# Side-chain swaps in a minibinder for a thioredoxin family protein

The target was a thioredoxin family protein from Actinomycetes.

Target sequence: MDVELLVIAECPHTAAALELLRQALAELGVPGQPVRTTIITDDARARERDFPGSPTFLIDGVDPFGQPSQPAALACRLYDTPAGRRPIPDATRLRDALSAARRAHR

Starting binder sequence: SKVEREDRAIAEILRPIFLKMFVANGGDVDKTWQQIVDLILKVLPDEKQLVLINEMHKFYRKVKKIDRIIKKLNQ

In silico complex, binder last:
Amino acid sequence: MDVELLVIAECPHTAAALELLRQALAELGVPGQPVRTTIITDDARARERDFPGSPTFLIDGVDPFGQPSQPAALACRLYDTPAGRRPIPDATRLRDALSAARRAHR
Amino acid sequence: SKVEREDRAIAEILRPIFLKMFVANGGDVDKTWQQIVDLILKVLPDEKQLVLINEMHKFYRKVKKIDRIIKKLNQ
Repeated sequence: MDVELLVIAECPHTAAALELLRQALAELGVPGQPVRTTIITDDARARERDFPGSPTFLIDGVDPFGQPSQPAALACRLYDTPAGRRPIPDATRLRDALSAARRAHR
Repeated sequence: SKVEREDRAIAEILRPIFLKMFVANGGDVDKTWQQIVDLILKVLPDEKQLVLINEMHKFYRKVKKIDRIIKKLNQ
């Protein structure tokens, strides 16, 4: 399983996003799973990665929160969650996406 | 455009509020960021929320840079 976090420079949500991943991975019994953090530095890199804004989570190269028409942006991102719009995604949905990817590797 | 002028005007109101929060938070820029994002999501219309979050992210970076400089000068 490949877990990557994409952020812009000076993203104020990097620590919260990493903690969200740490907690989900611990709950799944894989607390040692490496997480790669990539800084998206310019619009060309954002377009190349189809980066919809910071933070973005890629699990085996797939954004579990991605929408087909979402434009690339060197910017902050908002997520729809049961508690409303938030700058980081719903913890349960992230955990479920990681769980599904882990099962696919078995 | 008229929309861009409105966004800029709102950002000009939010920047002093950010600074007041920053001082009240004892210079904790990340706590202040969380508070300004919460304010934006609570009070601004949906279509303004992301653009104003991004305007305030530019200001957050500026405040963070200035804060690092001031702390170096006081060493």

All structures and binding outcomes here came from computation, not from experiment.

## Design 1: N54F

The starting binder served as the reference, the running best from which each design was made and against which it was compared. Its Asn54, on helix 3, lay against the target's Ala75 and Cys76 and hydrogen-bonded to the Cys76 backbone. Swapping it for phenylalanine was predicted to be strongly deleterious. The variant could not be placed reliably on the target. A bulky ring unable to make that bond was probably a poor substitute for a small amide.

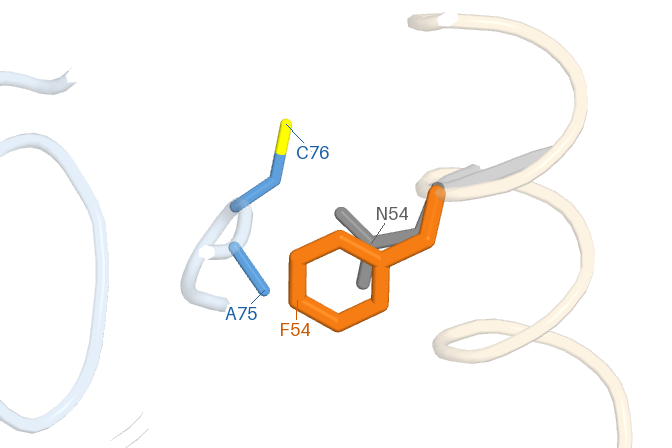
N54F laid onto the reference pose near Ala75 and Cys76, with the old side chain gray, the new one orange and the target's residues blue. Here and below, any dashes link polar atoms that lie close in one sampled model; the text counts only contacts that most of the models share.

## Design 2: W33L and Q49R

The binder's Trp33, on helix 2, touched the target's Pro12 and His13 and hydrogen-bonded to His13, while Gln49, on helix 3, hydrogen-bonded to the target's Arg85. The calculation heavily disfavored the pair of swaps. No dependable binding arrangement emerged. Leucine lacks tryptophan's ring NH, and arginine would bring a positive charge near Arg85, so either could have been responsible.

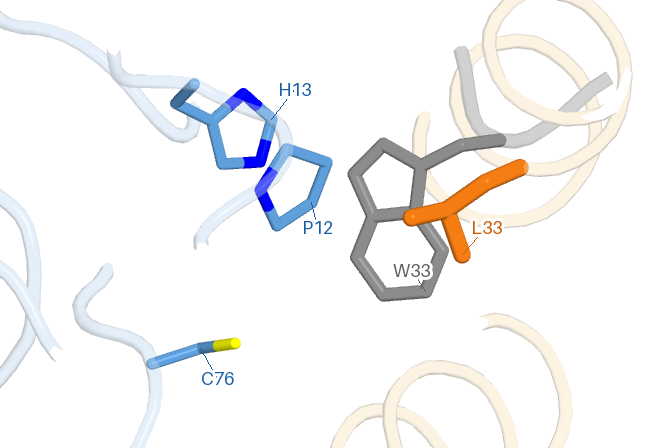
W33L laid onto the reference pose beside the target's Pro12, His13 and Cys76.

## Design 3: K64W

Lys64, on binder helix 3, formed a salt bridge with the target's Glu10. With tryptophan there, predicted binding was reduced. The ring rested against Glu10, and the binder's Arg61 switched from simple contact to a salt bridge with that residue. This apparently did not make up for losing the lysine's charge pairing.

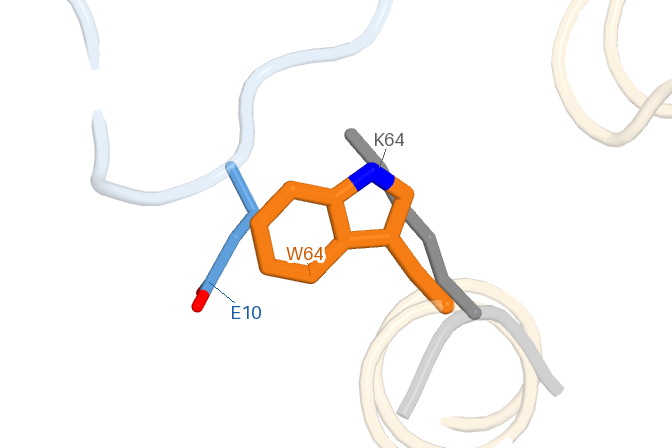
K64W beside the target's Glu10.

## Design 4: L50K

Leu50, on binder helix 3, sat against the target's Arg77 and Leu78. The swap to lysine was predicted to be harmful. Lys50 only grazed the target's Pro52, Cys76 and Leu78, suggesting that a flexible, charged chain fitted here less well than a branched, nonpolar one.

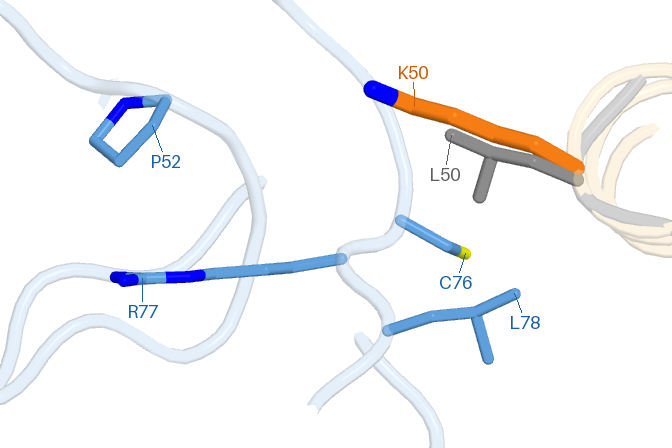
L50K with the target's Pro52, Cys76, Arg77 and Leu78.

## Design 5: L50Y

The same leucine, in contact with the target's Arg77 and Leu78, became tyrosine. This was disfavored by the calculation. The ring merely brushed the target's Ala73, Ala75, Cys76 and Leu78. Elsewhere on the binder, Ile53 lost touch with Cys76, His57 lost its hydrogen bond to the Glu10 backbone, and Arg61 came away from Glu10. The larger side chain may have disturbed how helix 3 was seated.

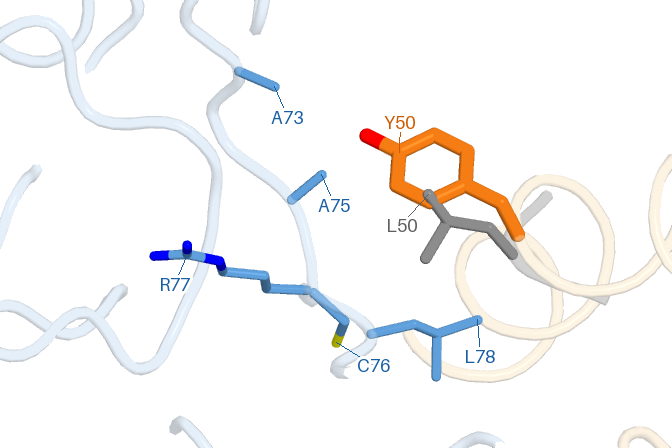
L50Y with the target's Ala73, Ala75, Cys76, Arg77 and Leu78.

## Design 6: D46Y

Asp46, on binder helix 3, used its backbone to hydrogen-bond to the target's Arg85. Tyrosine in its place was predicted to be beneficial, and this design became the reference. The backbone bond survived, and Tyr46 also lay against Arg85. Aromatic rings pair well with arginine's long chain and flat, charged tip, which plausibly explained the gain.

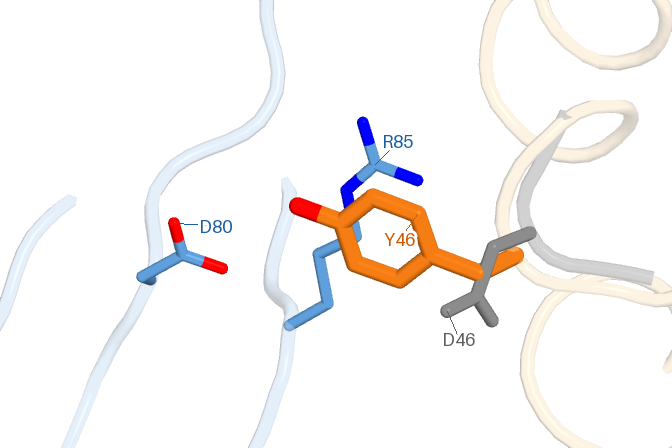
D46Y near the target's Asp80 and Arg85.

## Design 7: A24K

Ala24, on binder helix 1, had no lasting contact with the target. Predicted binding was essentially unchanged by lysine, and the swap was not kept. Lys24 also stayed clear of the target, so its charge presumably had little to act on.

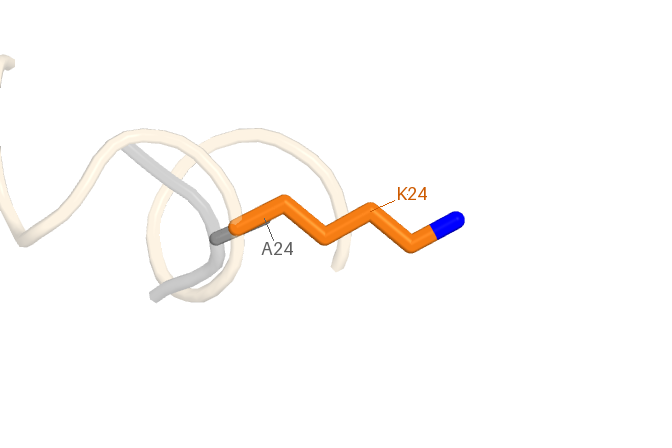
A24K, with no target residue close enough to be drawn.

## Design 8: H57Y

His57, on binder helix 3, touched the target's Ile8, Pro12 and Cys76 and hydrogen-bonded to the Glu10 backbone. The swap to tyrosine was predicted to be neutral, so histidine stayed. Tyr57 touched the same Ile8, Pro12 and Cys76, but bonded to the backbone of the target's Ala9 instead. Either polar ring seemed able to fill the space and find a backbone partner.

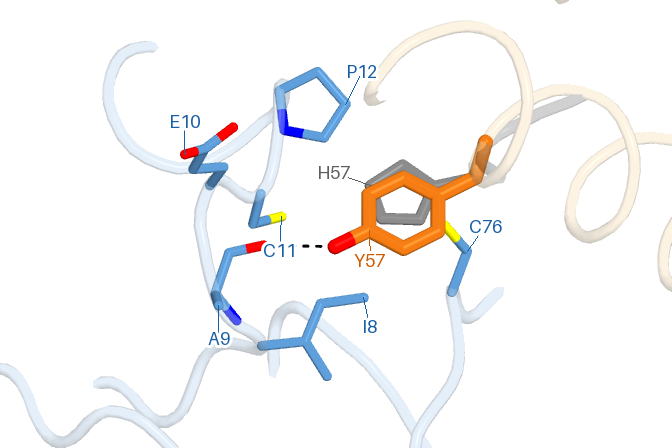
H57Y among the target's Ile8, Ala9, Glu10, Cys11, Pro12 and Cys76.

## Design 9: L41F

Leu41, on binder helix 2, nestled against the target's Leu78 and Arg85. With phenylalanine, predicted binding was sharply reduced. The modelled complex was too uncertain for new contacts to be read. Since both residues are nonpolar, the likely problem was the size or shape of the ring.

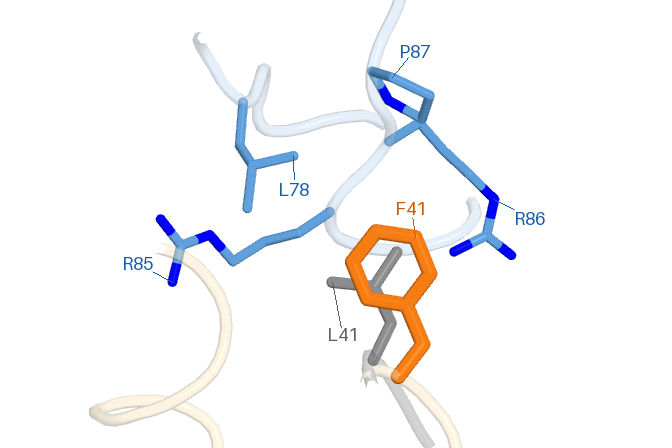
L41F near the target's Leu78, Arg85, Arg86 and Pro87.

## Design 10: L41Y

Tyrosine replaced the same leucine beside the target's Leu78 and Arg85. It was predicted to be very harmful, and again the binder found no trustworthy position. The hydroxyl offered no rescue, and the two aromatic swaps together suggested a space that suited leucine but could not take a rigid ring.

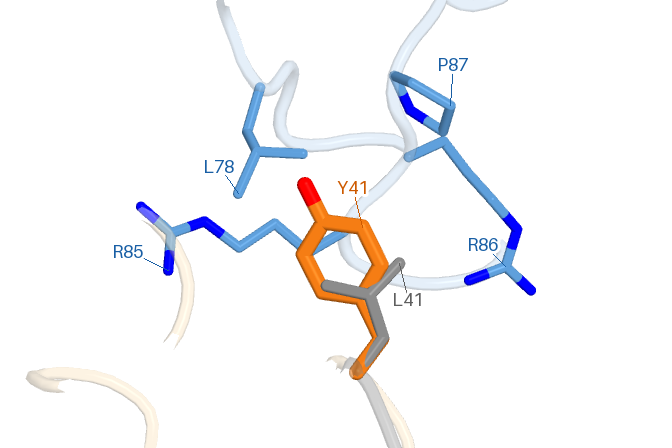
L41Y laid onto the reference pose near the target's Leu78, Arg85, Arg86 and Pro87.

## Design 11: I53Y

Ile53, on binder helix 3, rested against the target's Cys76 and Leu78. The calculation favored tyrosine, and this design, carrying D46Y and I53Y, became the reference. Tyr53 kept those contacts and added a hydrogen bond to the target's His13, although the binder's Leu50 lost touch with Arg77. The gain probably came from reaching a polar partner while still covering the nonpolar surface.

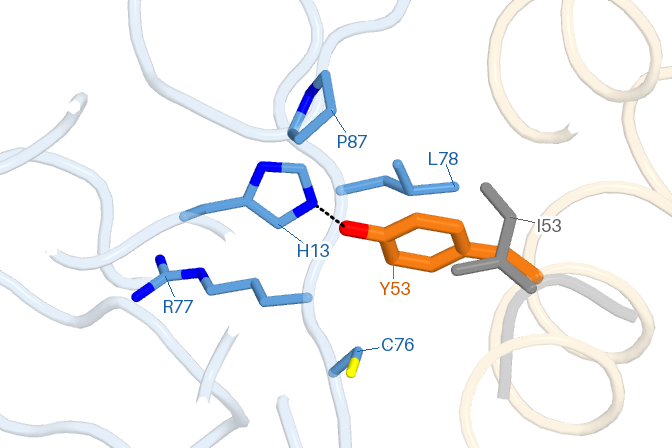
I53Y with the target's His13, Cys76, Arg77, Leu78 and Pro87.

## Design 12: Y46E and R68K

Both swaps lay on binder helix 3. In the current reference, Tyr46 hydrogen-bonded to the target's Asp80 as well as touching Arg85 and making its backbone bond to it, while Arg68 formed a salt bridge with the target's Glu10. Together the swaps were predicted to be deleterious.

Glu46 kept the Arg85 contacts and added a salt bridge there but lost the bond to Asp80, whereas Lys68 preserved the bridge to Glu10. Trading the ring for a negative charge near Asp80 was the likelier cause, though neither swap was tested alone.

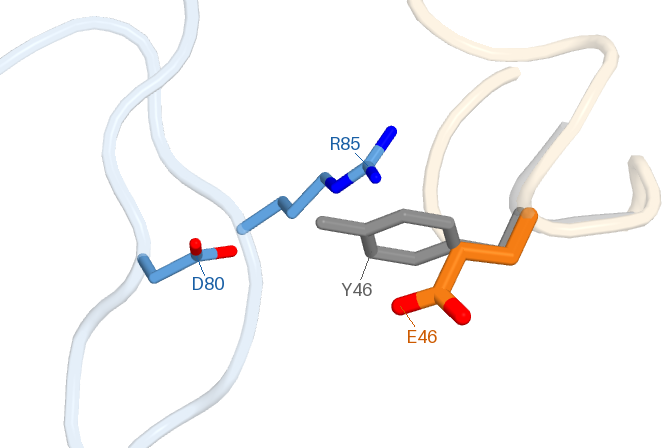
Y46E near the target's Asp80 and Arg85.

## Design 13: V23E and A24K

Neither Val23 nor Ala24, on binder helix 1, touched the target consistently. The double swap was predicted to be harmless but brought no gain, and the reference stood. Glu23 and Lys24 also remained off the interface, which probably explained why their charges were tolerated.

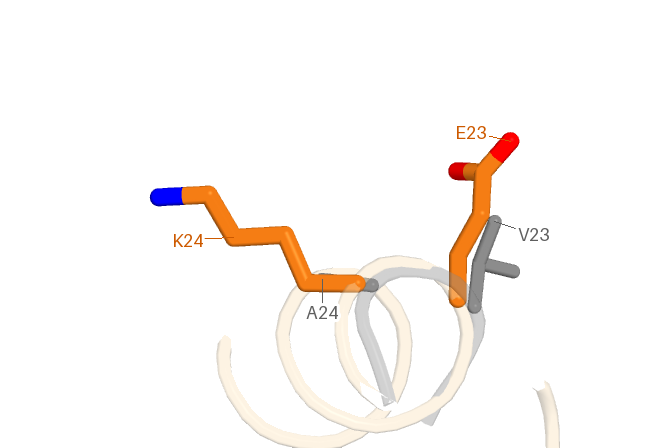
V23E and A24K, with no target residue near enough to be drawn.

## Design 14: R68H

The binder's Arg68, salt-bridged to the target's Glu10, became histidine. Predicted binding was about the same, and arginine was retained. His68 made no sustained contact with the target, so that bridge appeared dispensable, perhaps because the binder's Lys64 already paired with Glu10.

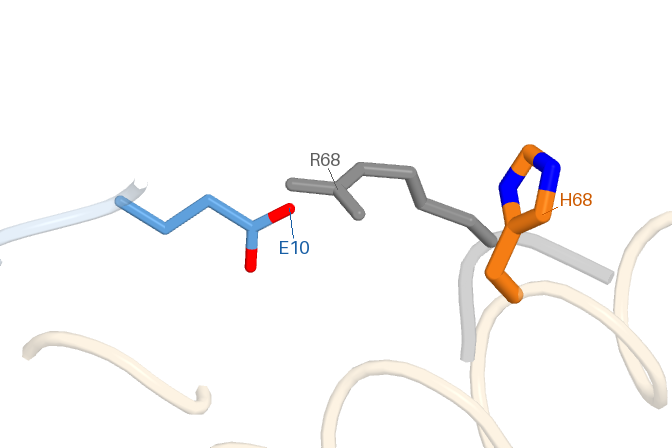
R68H near the target's Glu10.

## Design 15: D7N and R61V

Asp7, on binder helix 1, made no regular contact with the target, and Arg61, on helix 3, by now only skimmed the target's Ala9. The pair was predicted to be helpful, and both swaps entered the reference.

Asn7 stayed off the interface, while Val61 settled against the target's Glu10. The binder's His57 gained contact with Glu10 and a hydrogen bond to its backbone, a bond absent from the preceding reference, and Tyr46 drew up against Asp80. Compact valine may have let helix 3 sit more snugly, but its effect could not be separated from that of D7N.

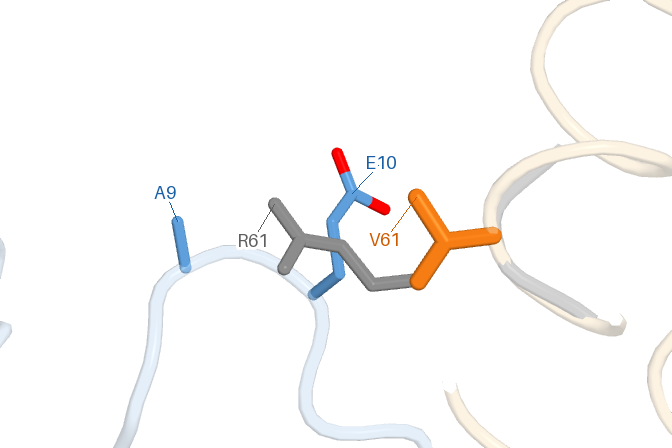
R61V beside the target's Ala9 and Glu10.

## Design 16: W33K and Q34E

On binder helix 2, Trp33 covered the target's Pro12 and hydrogen-bonded to His13, while Gln34 had no persistent target contact. Predicted binding was greatly reduced by these swaps. Lys33 made only glancing contact with Pro12 and no bond to His13, and Glu34 stayed off the interface. The binder's Leu50 regained Arg77, but His57 lost its bond to the Glu10 backbone. Removing the broad tryptophan ring was the probable cause, consistent with design 2, although both designs included a second swap.

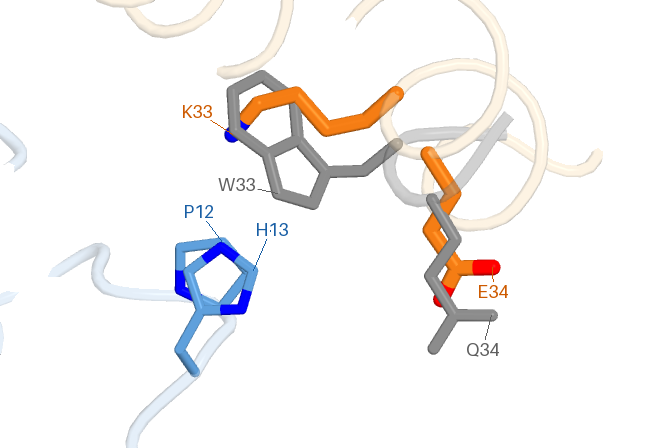
W33K and Q34E near the target's Pro12 and His13.

## Design 17: Q35E and L50Q

Gln35, on binder helix 2, had no stable target contact, and Leu50 lay against the target's Leu78. The combination was strongly disfavored by the calculation. Glu35 did not engage the target. Gln50 still touched Leu78 and hydrogen-bonded to the backbones of Cys76 and Leu78, and the binder's Gln49 moved against Arg85. However, the binder's Asn54 lost its close fit against Cys76, and the bridge from Lys64 to Glu10 broke.

The new bonds may have come at the expense of the wider fit. This agreed with the earlier preference for leucine at position 50, though Q35E could have contributed.

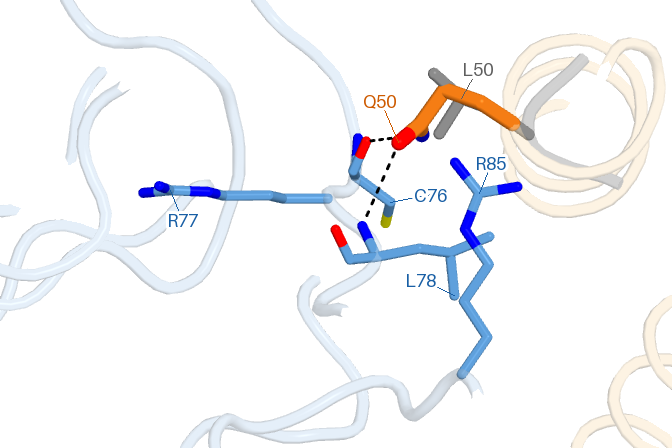
L50Q with the target's Cys76, Arg77, Leu78 and Arg85.

## Design 18: Q49S

The binder's Gln49, which hydrogen-bonded to the target's Arg85, was shortened to serine. The swap was predicted to be highly deleterious. Ser49 lost that bond and only lightly touched the target's Leu78, while the binder's His57 no longer pressed against Glu10. Serine was probably too short to reach Arg85.

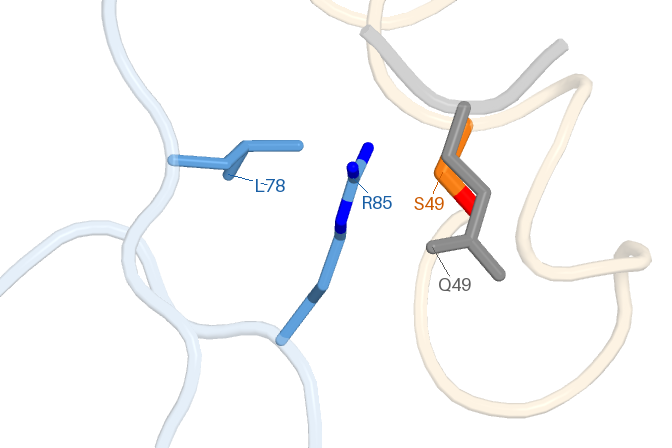
Q49S near the target's Leu78 and Arg85.

## Design 19: Y53W

The binder's Tyr53 hydrogen-bonded to the target's His13 and lay against Cys76 and Leu78. With tryptophan, predicted binding was severely reduced, and the reference stood. The variant had no credible placement on the target. The wider ring may have crowded the site, and it lacked the hydroxyl with which tyrosine likely reached His13.

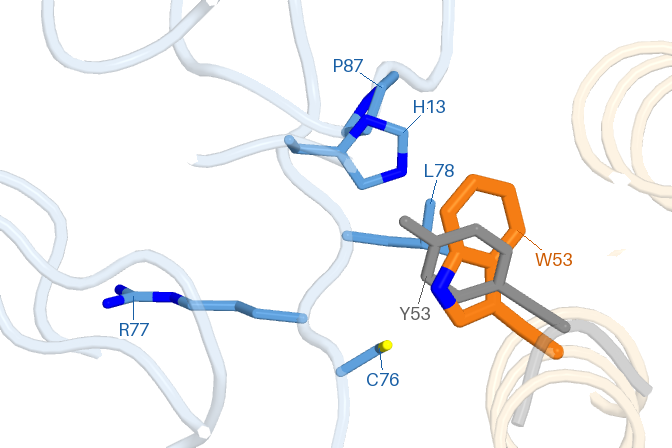
Y53W near the target's His13, Cys76, Arg77, Leu78 and Pro87.

## The final design and what the predictions favored

Design 15 was the best overall, carrying D7N, D46Y, I53Y and R61V. Its predicted binding was greatly improved over the start, and its interface was modelled with confidence.

Final binder sequence: SKVERENRAIAEILRPIFLKMFVANGGDVDKTWQQIVDLILKVLPYEKQLVLYNEMHKFYVKVKKIDRIIKKLNQ

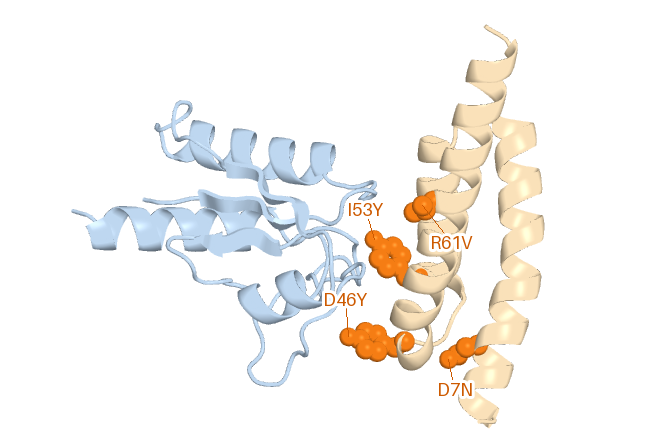
The whole final complex, with the target pale blue, the binder pale orange and the side chains that differ from the start as orange spheres.

Binder helices 2 and 3 carried the interface, meeting the target's loops. Around the target's Asp80 and Arg85, the predictions favored tyrosine over an acidic residue at binder position 46, and a long, neutral hydrogen-bonding side chain, glutamine, at 49. Beside the target's Cys76 and Leu78, they favored leucine at 41 and 50, a small amide at 54, and tyrosine at 53, reaching across to His13.

Around the target's Glu10, Pro12 and His13, the predictions favored a polar ring, histidine or tyrosine, at binder position 57 and a positive charge at 64. Tryptophan at 33 and valine at 61 were also preferred, on the evidence of paired swaps only. The binder's Tyr60 touched Pro12 but was never varied, while positions 23, 24 and 68 tolerated the swaps tried.

The calculations argued against aromatic rings at binder positions 41, 50 and 54, tryptophan at 53 or 64, lysine and probably glutamine at 50, and a short side chain at 49. A new salt bridge or hydrogen bond did not guarantee a predicted gain, and the favored designs added contacts while leaving the surrounding fit largely intact.